# Side-chain replacements in a minibinder for 2-C-methyl-D-erythritol 2,4-cyclodiphosphate synthase

Target sequence: MMIRIGFGYDVHPLVEGRKLIIGGVEIPFTKGLLGHSDADVLYHAIADAFLGSLALGDIGQLFPDNDERYRGIDSGLLLQEVYRRVRERGYCLNNLDAVIVAQKPKLLPFIQKMRENLAVLLNTAIENISVKATTTEGLGFAGREEGIAAYAVITVKEVLENG

Starting binder sequence: NNGSDGGSPADNKRKERLMKQIGRAIIEIAVSLATLDLIYTELAKTSDKKYRARLKELAAKTSAKLAASIAELKEKIAQYNQ

Folding the sequences together gives this model.
């Protein structure tokens, strides 16, 4: 049985006038993430991790910022398309581990819903989905509330035929 | 046909578990490295003695976590290859 690993990283600036959407959850806050899509930094990092696991490029190659079809799009749809490509190649999710790096707002109350959203989207048991949040102790762009970053590691396993 | 090529059901479950653990170690390494970069960047900018001491303590704690994560990664890779 083949198992592959992928790694993803994404970052978006925090700005006024945008909704804060992370892991498919709209989070009450005074700022939101800036991007061409809905700027869901967690979903983007996960998508890049999936693409990397099979050497399929990155989310920017598949969904260019200059393509009006993706302006304001729900990043869940982007991630769903990426996972369809993974499944098309005979792989499925083994597990997902992610870290969101943010000083504010506190993300803990929303983590369970993010995991539920991902479990549905990826058609997997929730125990295969780990999402964590951490601060940088006030350091750097995240500590100054200038942006939010996400890291994702996924493993995919070959879908084996039962004999 | 669950077992050929060293791929018994038990061996497949073992590989799945080990790969989950490898993945967790990798993300911890990445986060720890990013944290150390932020700490040393801040150390280069400040001469405040008390603040520098806090940053050095955080660096030591983060370095210990990084070393533990690297050790875990090496151990799990070795187990995966057995």
């Amino acid at each position: 049985m083949m198992i592959r690993i992928g790694f993803g990283y994404d970052v978006h600036p925090l700005v006024e006038g945008r909704k804060l959407i992370i892991g498919g959850v709209e989070i009450p806050f005074t700022k939101g993430l800036l991007g061409h899509s809905d700027a869901d930094v967690l979903y983007h990092a996960i998508a890049d991790a999936f693409l990397g696991s099979l050497a399929l490029g990155d989310i920017g190659q598949l969904f260019p910022d200059n393509d009006e079809r993706y302006r304001g799009i729900d990043s869940g749809l982007l991630l769903q398309e990426v996972y369809r490509r993974v499944r098309e190649r005979g792989y499925c999710l083994n597990n997902l581990d992610a870290v969101i790096v943010a000083q504010k707002p506190k993300l803990l109350p929303f983590i369970q819903k993010m995991r539920e959203n991902l479990a549905v989207l990826l058609n997997t048991a929730i125990e295969n989905i780990s999402v964590k949040a951490t601060t940088t102790e006030g350091l750097g762009f995240a500590g100054r509330e200038e942006g939010i970053a996400a890291y994702a590691v996924i493993t995919v396993k070959e879908v084996l035929e039962n004999g | 046909n669950n077992g050929s090529d060293g791929g018994s059901p038990a061996d497949n479950k073992r590989k799945e578990r080990l790969m989950k653990q490898i993945g967790r170690a990798i993300i911890e390494i990445a986060v720890s490295l990013a944290t150390l970069d932020l700490i040393y960047t801040e150390l280069a900018k400040t001469s405040d003695k008390k603040y520098r001491a806090r940053l050095k303590e955080l660096a030591a704690k983060t370095s210990a976590k990084l070393a533990a994560s690297i050790a875990e990664l090496k151990e799990k890779i070795a187990q995966y290859n057995q």

The target is 2-C-methyl-D-erythritol 2,4-cyclodiphosphate synthase from *Carboxydothermus hydrogenoformans*, and the binder has 82 residues. All structures and binding effects here are computed rather than measured.

The site is a face of β-strands bordered by loops. The target's strands offer greasy side chains, including Ile3, Phe7, Val99 and Val153, alongside polar Asn94, Asn95 and Lys157. Its loops contribute Met1, Thr136, Glu137 and Leu139. The binder's first helix runs across the strands to the Leu139 loop, which its second helix also touches.

Each step makes one replacement in the reference, the best design so far, and is compared with it.

## Step 1: Leucine in place of Met19

Q: Is this binder improved by leucine in place of Met19?

A: It appears not; predicted binding worsens greatly. Met19, on the first helix, rests against the target's Ile3 and Thr155, whereas the leucine variant has no reliable bound arrangement. Both side chains are hydrophobic, so shape probably matters: branched leucine lacks methionine's reach and flexibility. Met19 stays.

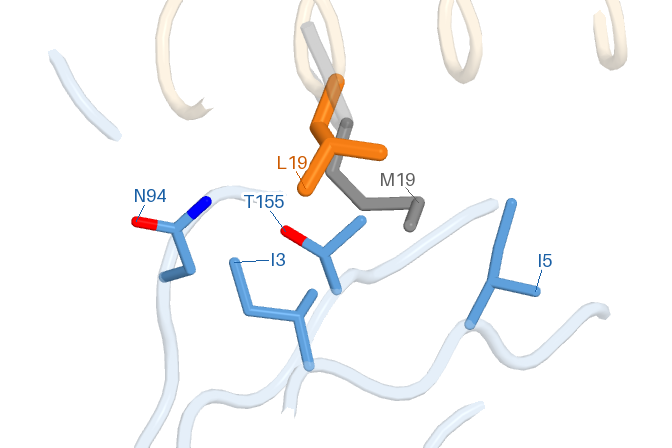
Leucine (new, orange) in place of Met19 (old, gray), with target residues Ile3, Ile5, Asn94 and Thr155 in blue. Here and below, any dashes link polar atoms that lie close in one sampled model; only those that persist from model to model count as bonds in the text.

## Step 2: Arginine in place of Glu42

Q: Can you tell whether arginine in place of Glu42 damages the interface?

A: Yes, predicted binding suffers badly. Glu42, late in the first helix, touches the target's Leu139. With arginine, the binder's placement becomes uncertain. Added length or reversed charge may be responsible, but the glutamate has no salt bridge to the target, and its contact does not explain so large a loss. Glu42 stays.

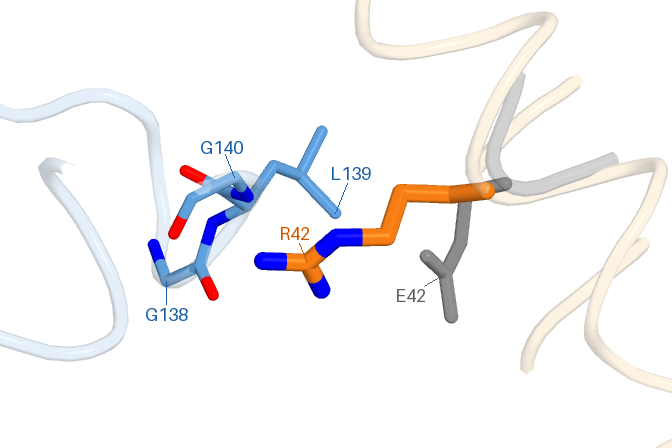
Arginine in place of Glu42, overlaid on the earlier design's pose, with target Gly138, Leu139 and Gly140.

## Step 3: Tryptophan in place of Ile27

Q: What's the binding outcome of tryptophan in place of Ile27?

A: A large predicted reduction. Ile27 sits midway along the first helix, against the target's Asp97, Ala98, Val99, Tyr151, Ala152 and Val153. No convincing complex emerges with tryptophan, whose double ring is probably too bulky to fit between helix and strands. The reference is unchanged.

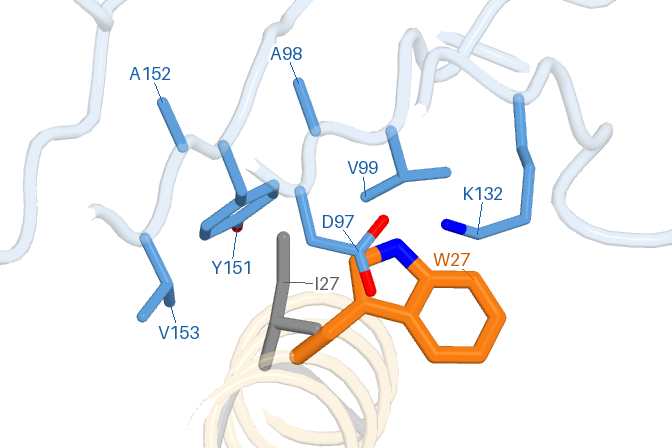
Tryptophan in place of Ile27, with target residues including Asp97, Val99, Tyr151 and Val153.

## Step 4: Tyrosine in place of Thr35

Q: Is the variant with tyrosine in place of Thr35 worse at binding than the reference?

A: No, it is predicted to be better. Thr35, on the first helix, makes no lasting contact with the target. Tyrosine lies against the target's Thr136 and hydrogen-bonds to its backbone, apparently spanning a gap that threonine is too short to cross. Tyr35 joins the reference.

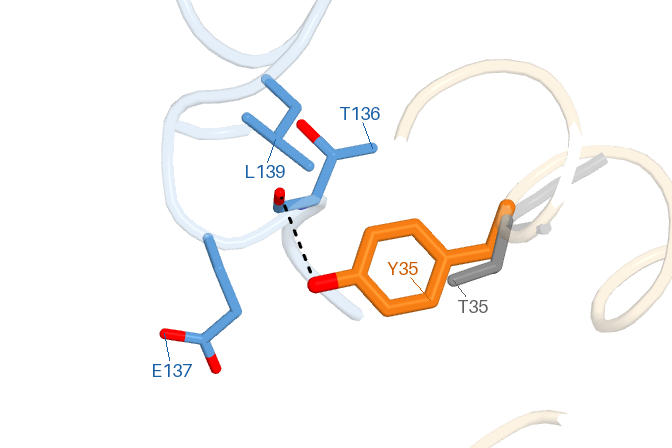
Tyrosine in place of Thr35, with target Thr136, Glu137 and Leu139.

## Step 5: Glycine in place of Ala30

Q: Is this binder improved by glycine in place of Ala30?

A: It appears not; modelled binding falls sharply. Ala30 touches the target's Phe7, and the glycine variant cannot be placed with confidence. Glycine removes a methyl group and also tends to loosen helices, so either effect could contribute. Ala30 stays.

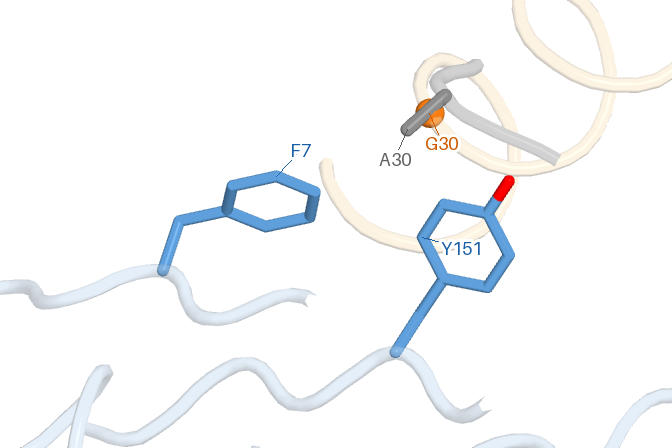
Glycine in place of Ala30, with target Phe7 and Tyr151.

## Step 6: Alanine in place of Lys20

Q: Would you say that alanine in place of Lys20 damages the interface?

A: No, it is expected to benefit binding. Lys20, on the first helix, lies against the target's Asn94 and Asn95 and hydrogen-bonds to Asn128. Alanine keeps only the Asn95 contact, so contacts alone do not explain the gain. Perhaps a compact, helix-favoring residue costs less to hold in place than a long, charged one. Ala20 is carried forward.

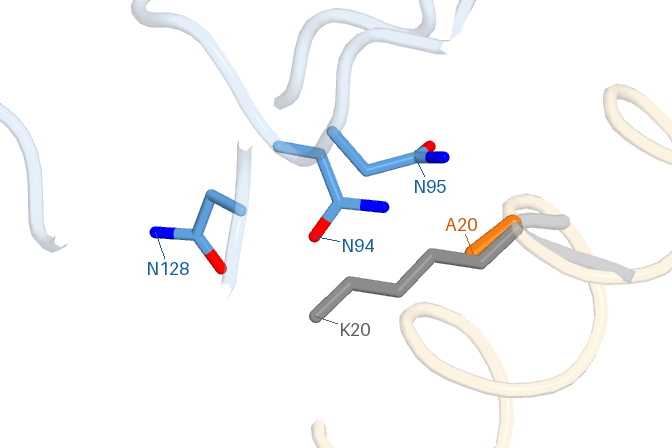
Alanine in place of Lys20, with target Asn94, Asn95 and Asn128.

## Step 7: Isoleucine in place of Glu16

Q: What happens to binding with isoleucine in place of Glu16?

A: A steep computed drop. Glu16, early in the first helix, touches the target's Met1, Asn94 and Lys157, with a backbone hydrogen bond to Asn94 and a salt bridge to Lys157. Isoleucine retains only the Met1 contact and the backbone bond. Elsewhere, the binder's Ile39 gains a contact with target Leu139, which apparently cannot offset the lost charge pair and packing. Glu16 stays.

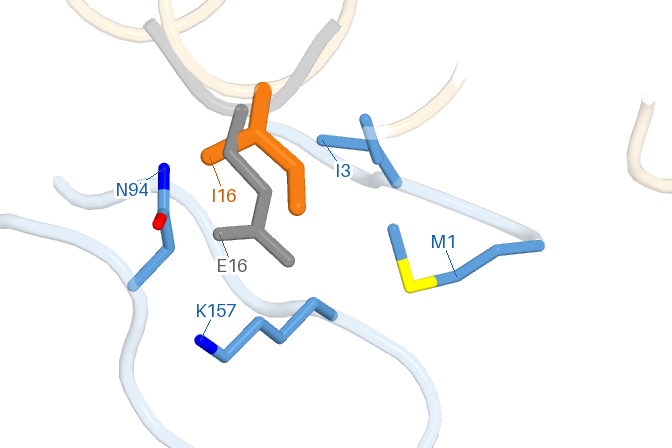
Isoleucine in place of Glu16, with target Met1, Ile3, Asn94 and Lys157.

## Step 8: Lysine in place of Glu16

Q: Does the variant with lysine in place of Glu16 bind worse than the reference?

A: Yes, it is predicted to be far worse. Lysine preserves the contacts with the target's Met1, Asn94 and Lys157, as well as the backbone hydrogen bond. However, the salt bridge gives way to neighboring positive charges. Because the packing survives, charge is the likely cause. The reference keeps Glu16.

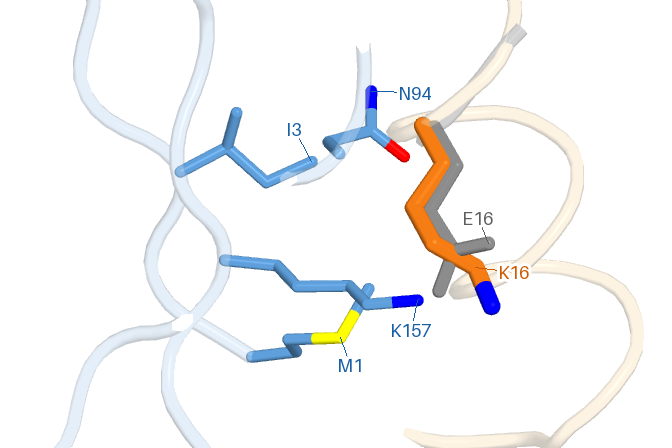
Lysine in place of Glu16, with target Met1, Ile3, Asn94 and Lys157.

## Step 9: Phenylalanine in place of Leu38

Q: Does phenylalanine in place of Leu38 improve this binder?

A: Apparently not; computed binding is much poorer. Leu38 reaches from the first helix to the target's loop residues Thr136 and Leu139. Phenylalanine leaves the binder without a well-defined position, suggesting that a broad, rigid ring fits this loop poorly. Leu38 stays.

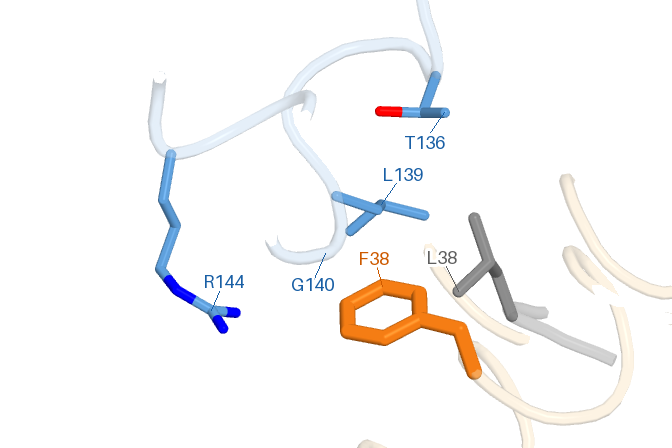
Phenylalanine in place of Leu38, with target Thr136, Leu139, Gly140 and Arg144.

## Step 10: Leucine in place of Ala20

Q: Can you tell whether leucine in place of Ala20 harms the interface?

A: Yes, binding is expected to suffer severely. Ala20 sits against the target's Asn95, while leucine yields no dependable complex. Its branched, greasy bulk may crowd this polar spot, where the earlier lysine could bend and find a hydrogen bond. Ala20 stays.

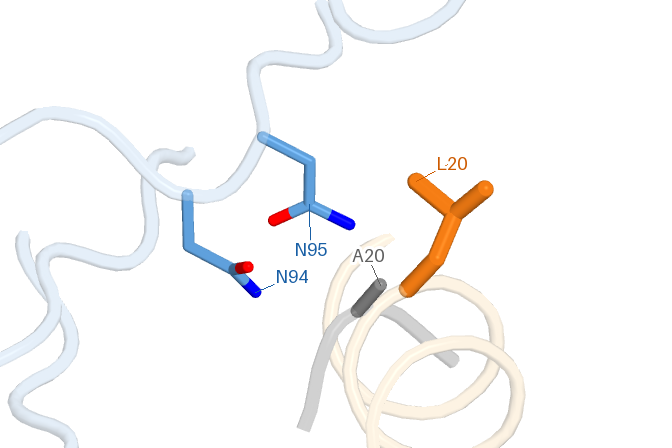
Leucine in place of Ala20, with target Asn94 and Asn95.

## Step 11: Asparagine in place of Val31

Q: What's the binding outcome of asparagine in place of Val31?

A: A large modelled reduction. Val31, on the first helix, nestles against the target's Val99 and Tyr151. With asparagine, how the proteins meet becomes unclear. Burying an amide strips away its water, and this greasy patch probably offers little in return. Val31 stays.

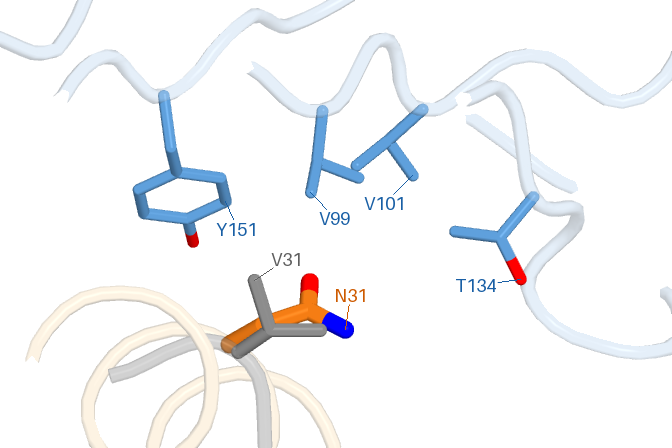
Asparagine in place of Val31, with target Val99, Val101, Thr134 and Tyr151.

## Step 12: Arginine in place of Tyr35

Q: Is the variant with arginine in place of Tyr35 worse at binding than the reference?

A: No, it is predicted to be about equivalent. Tyrosine's packing and hydrogen bond at the target's Thr136 disappear, but arginine bonds to the backbone of neighboring Thr135. Both side chains are long hydrogen-bond donors, which may be what this loop needs. With no clear gain, Tyr35 stays.

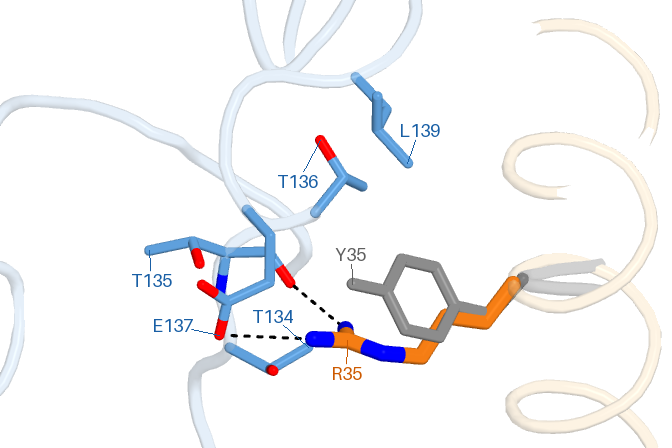
Arginine in place of Tyr35, with target Thr134, Thr135, Thr136, Glu137 and Leu139.

## Step 13: Threonine in place of Ala20

Q: Is this binder improved by threonine in place of Ala20?

A: It appears not; predicted binding worsens. Threonine keeps alanine's contact with the target's Asn95 and adds hydrogen bonds to Asn94 and Asn95, so the contacts do not account for the loss. Such bonds may merely replace bonds to water, while branching next to the backbone suits a helix poorly. Ala20 remains.

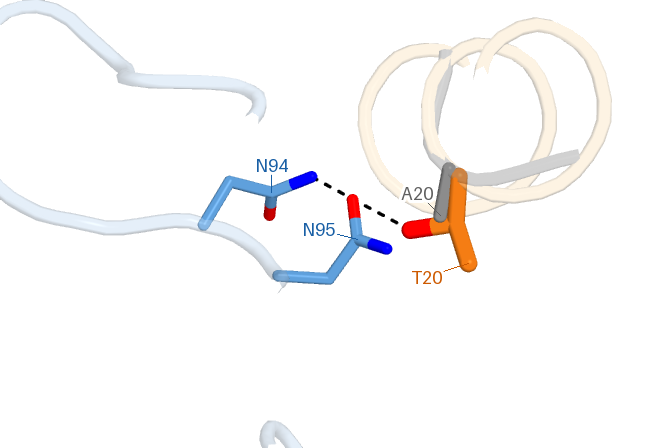
Threonine in place of Ala20, with target Asn94 and Asn95.

## Step 14: Phenylalanine in place of Glu16

Q: Would you expect phenylalanine in place of Glu16 to damage the interface?

A: Yes, modelled binding suffers greatly. Glutamate touches the target's Met1 and Asn94 and pairs with Lys157, whereas the phenylalanine variant finds no trustworthy fit. The ring cannot form that salt bridge, and its bulk may add to the cost. Glu16 stays.

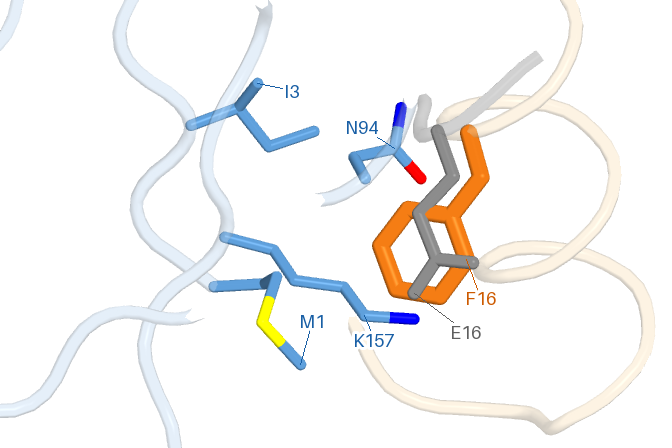
Phenylalanine in place of Glu16, with target Met1, Ile3, Asn94 and Lys157.

## Step 15: Serine in place of Glu16

Q: What does serine in place of Glu16 do to binding?

A: It brings a predicted reduction. The backbone hydrogen bond to the target's Asn94 survives, but the salt bridge and the packing against Met1, Asn94 and Lys157 are gone. The loss is milder than with isoleucine, lysine or phenylalanine, perhaps because serine adds neither greasy bulk nor a repelling charge. Glu16 is retained.

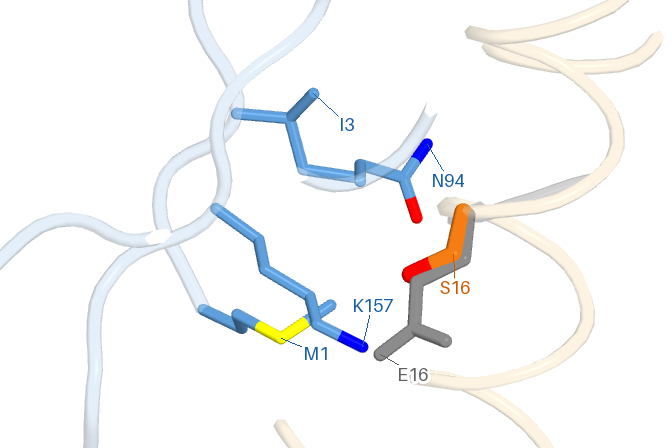
Serine in place of Glu16, with target Met1, Ile3, Asn94 and Lys157.

## Step 16: Tyrosine in place of Ile22

Q: Does the variant with tyrosine in place of Ile22 bind worse than the reference?

A: Yes, it is computed to be much worse. Ile22, on the first helix, only grazes the target's Ile5. Tyrosine makes no consistent target contact, and the binder's Met19 loses touch with target Thr155. The larger ring may act indirectly, by disturbing nearby packing. Ile22 stays.

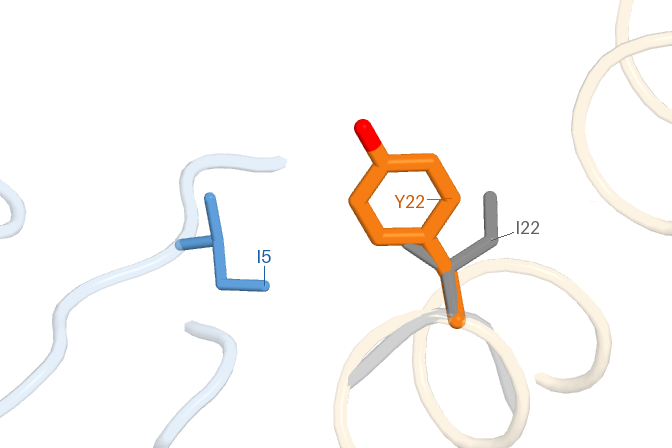
Tyrosine in place of Ile22, with target Ile5.

## Step 17: Leucine in place of Ile27

Q: Is this binder improved by leucine in place of Ile27?

A: It appears so; predicted binding strengthens. Leucine keeps the contacts with the target's Asp97, Ala98, Val99, Tyr151 and Val153 and loses Ala152, which does not itself explain the gain. Moving the branch away from the backbone may suit the helix and refine the fit without adding tryptophan's bulk. Leu27 joins the reference.

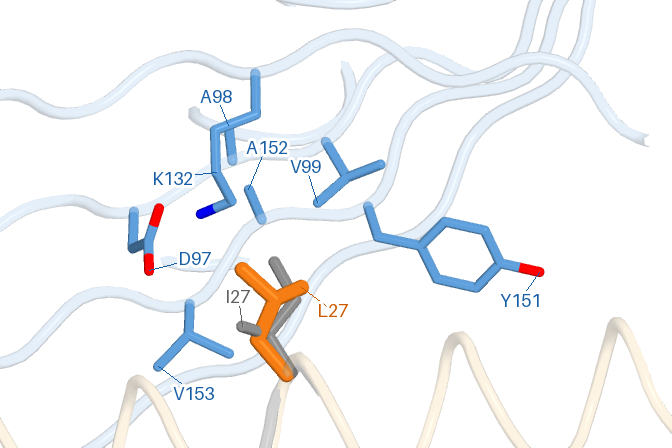
Leucine in place of Ile27, with target residues including Asp97, Val99, Tyr151 and Val153.

## Step 18: Glutamate in place of Lys15

Q: Can you tell whether glutamate in place of Lys15 damages the interface?

A: No, binding is expected to hold about level. Lys15, early in the first helix, just brushes the target's Ile3, and glutamate skims Met1 and Ile3. Neither forms a salt bridge to the target, which may be why reversing the charge matters little. Lys15 stays.

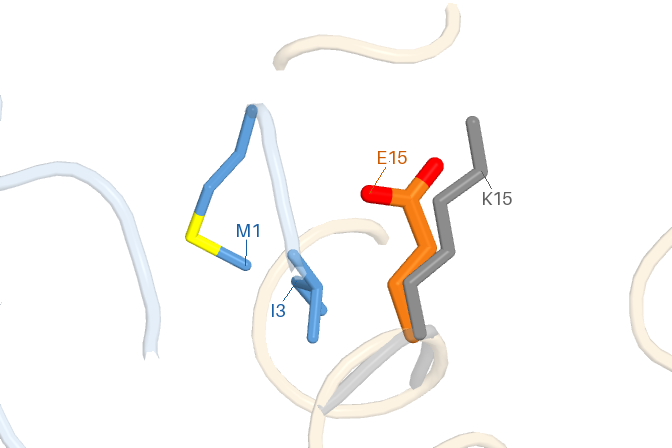
Glutamate in place of Lys15, with target Met1 and Ile3.

## The best design

The best design has alanine in place of Lys20, leucine in place of Ile27 and tyrosine in place of Thr35. It is predicted to bind far better than the start, with a confidently modelled interface.

Final binder sequence: NNGSDGGSPADNKRKERLMAQIGRAILEIAVSLAYLDLIYTELAKTSDKKYRARLKELAAKTSAKLAASIAELKEKIAQYNQ

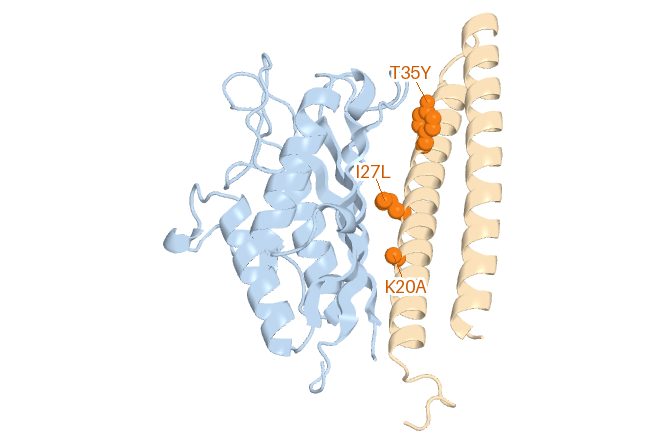
The whole final complex, with the target pale blue, the binder pale orange and side chains that differ from the start as orange spheres.

## What this target wants from a binder

Along the target's strands, the predictions favor closely fitted hydrophobic side chains on the binder: flexible Met19 against Ile3 and Thr155, Leu27 and Val31 against Val99 and Tyr151, and Ala30 against Phe7. At the polar end, they favor a negative charge at binder position 16, facing target Lys157, and a small alanine at position 20.

At the target's Thr136 loop, they favor leucine at binder position 38, glutamate over arginine at 42, and a long hydrogen-bond donor, tyrosine or arginine, at 35. The second helix adds modelled contacts that these steps do not test: Arg54 forms a salt bridge with target Glu137, Leu58 touches the same residue, and Leu55 meets target Leu139.

On the binder, the predictions argue against positive or neutral replacements at 16, leucine at 19, branched residues at 20, glycine at 30, a polar amide at 31, and aromatic rings at 22, 27 or 38. Overall, they favor matching shape and charge over simply adding bulk or hydrogen bonds.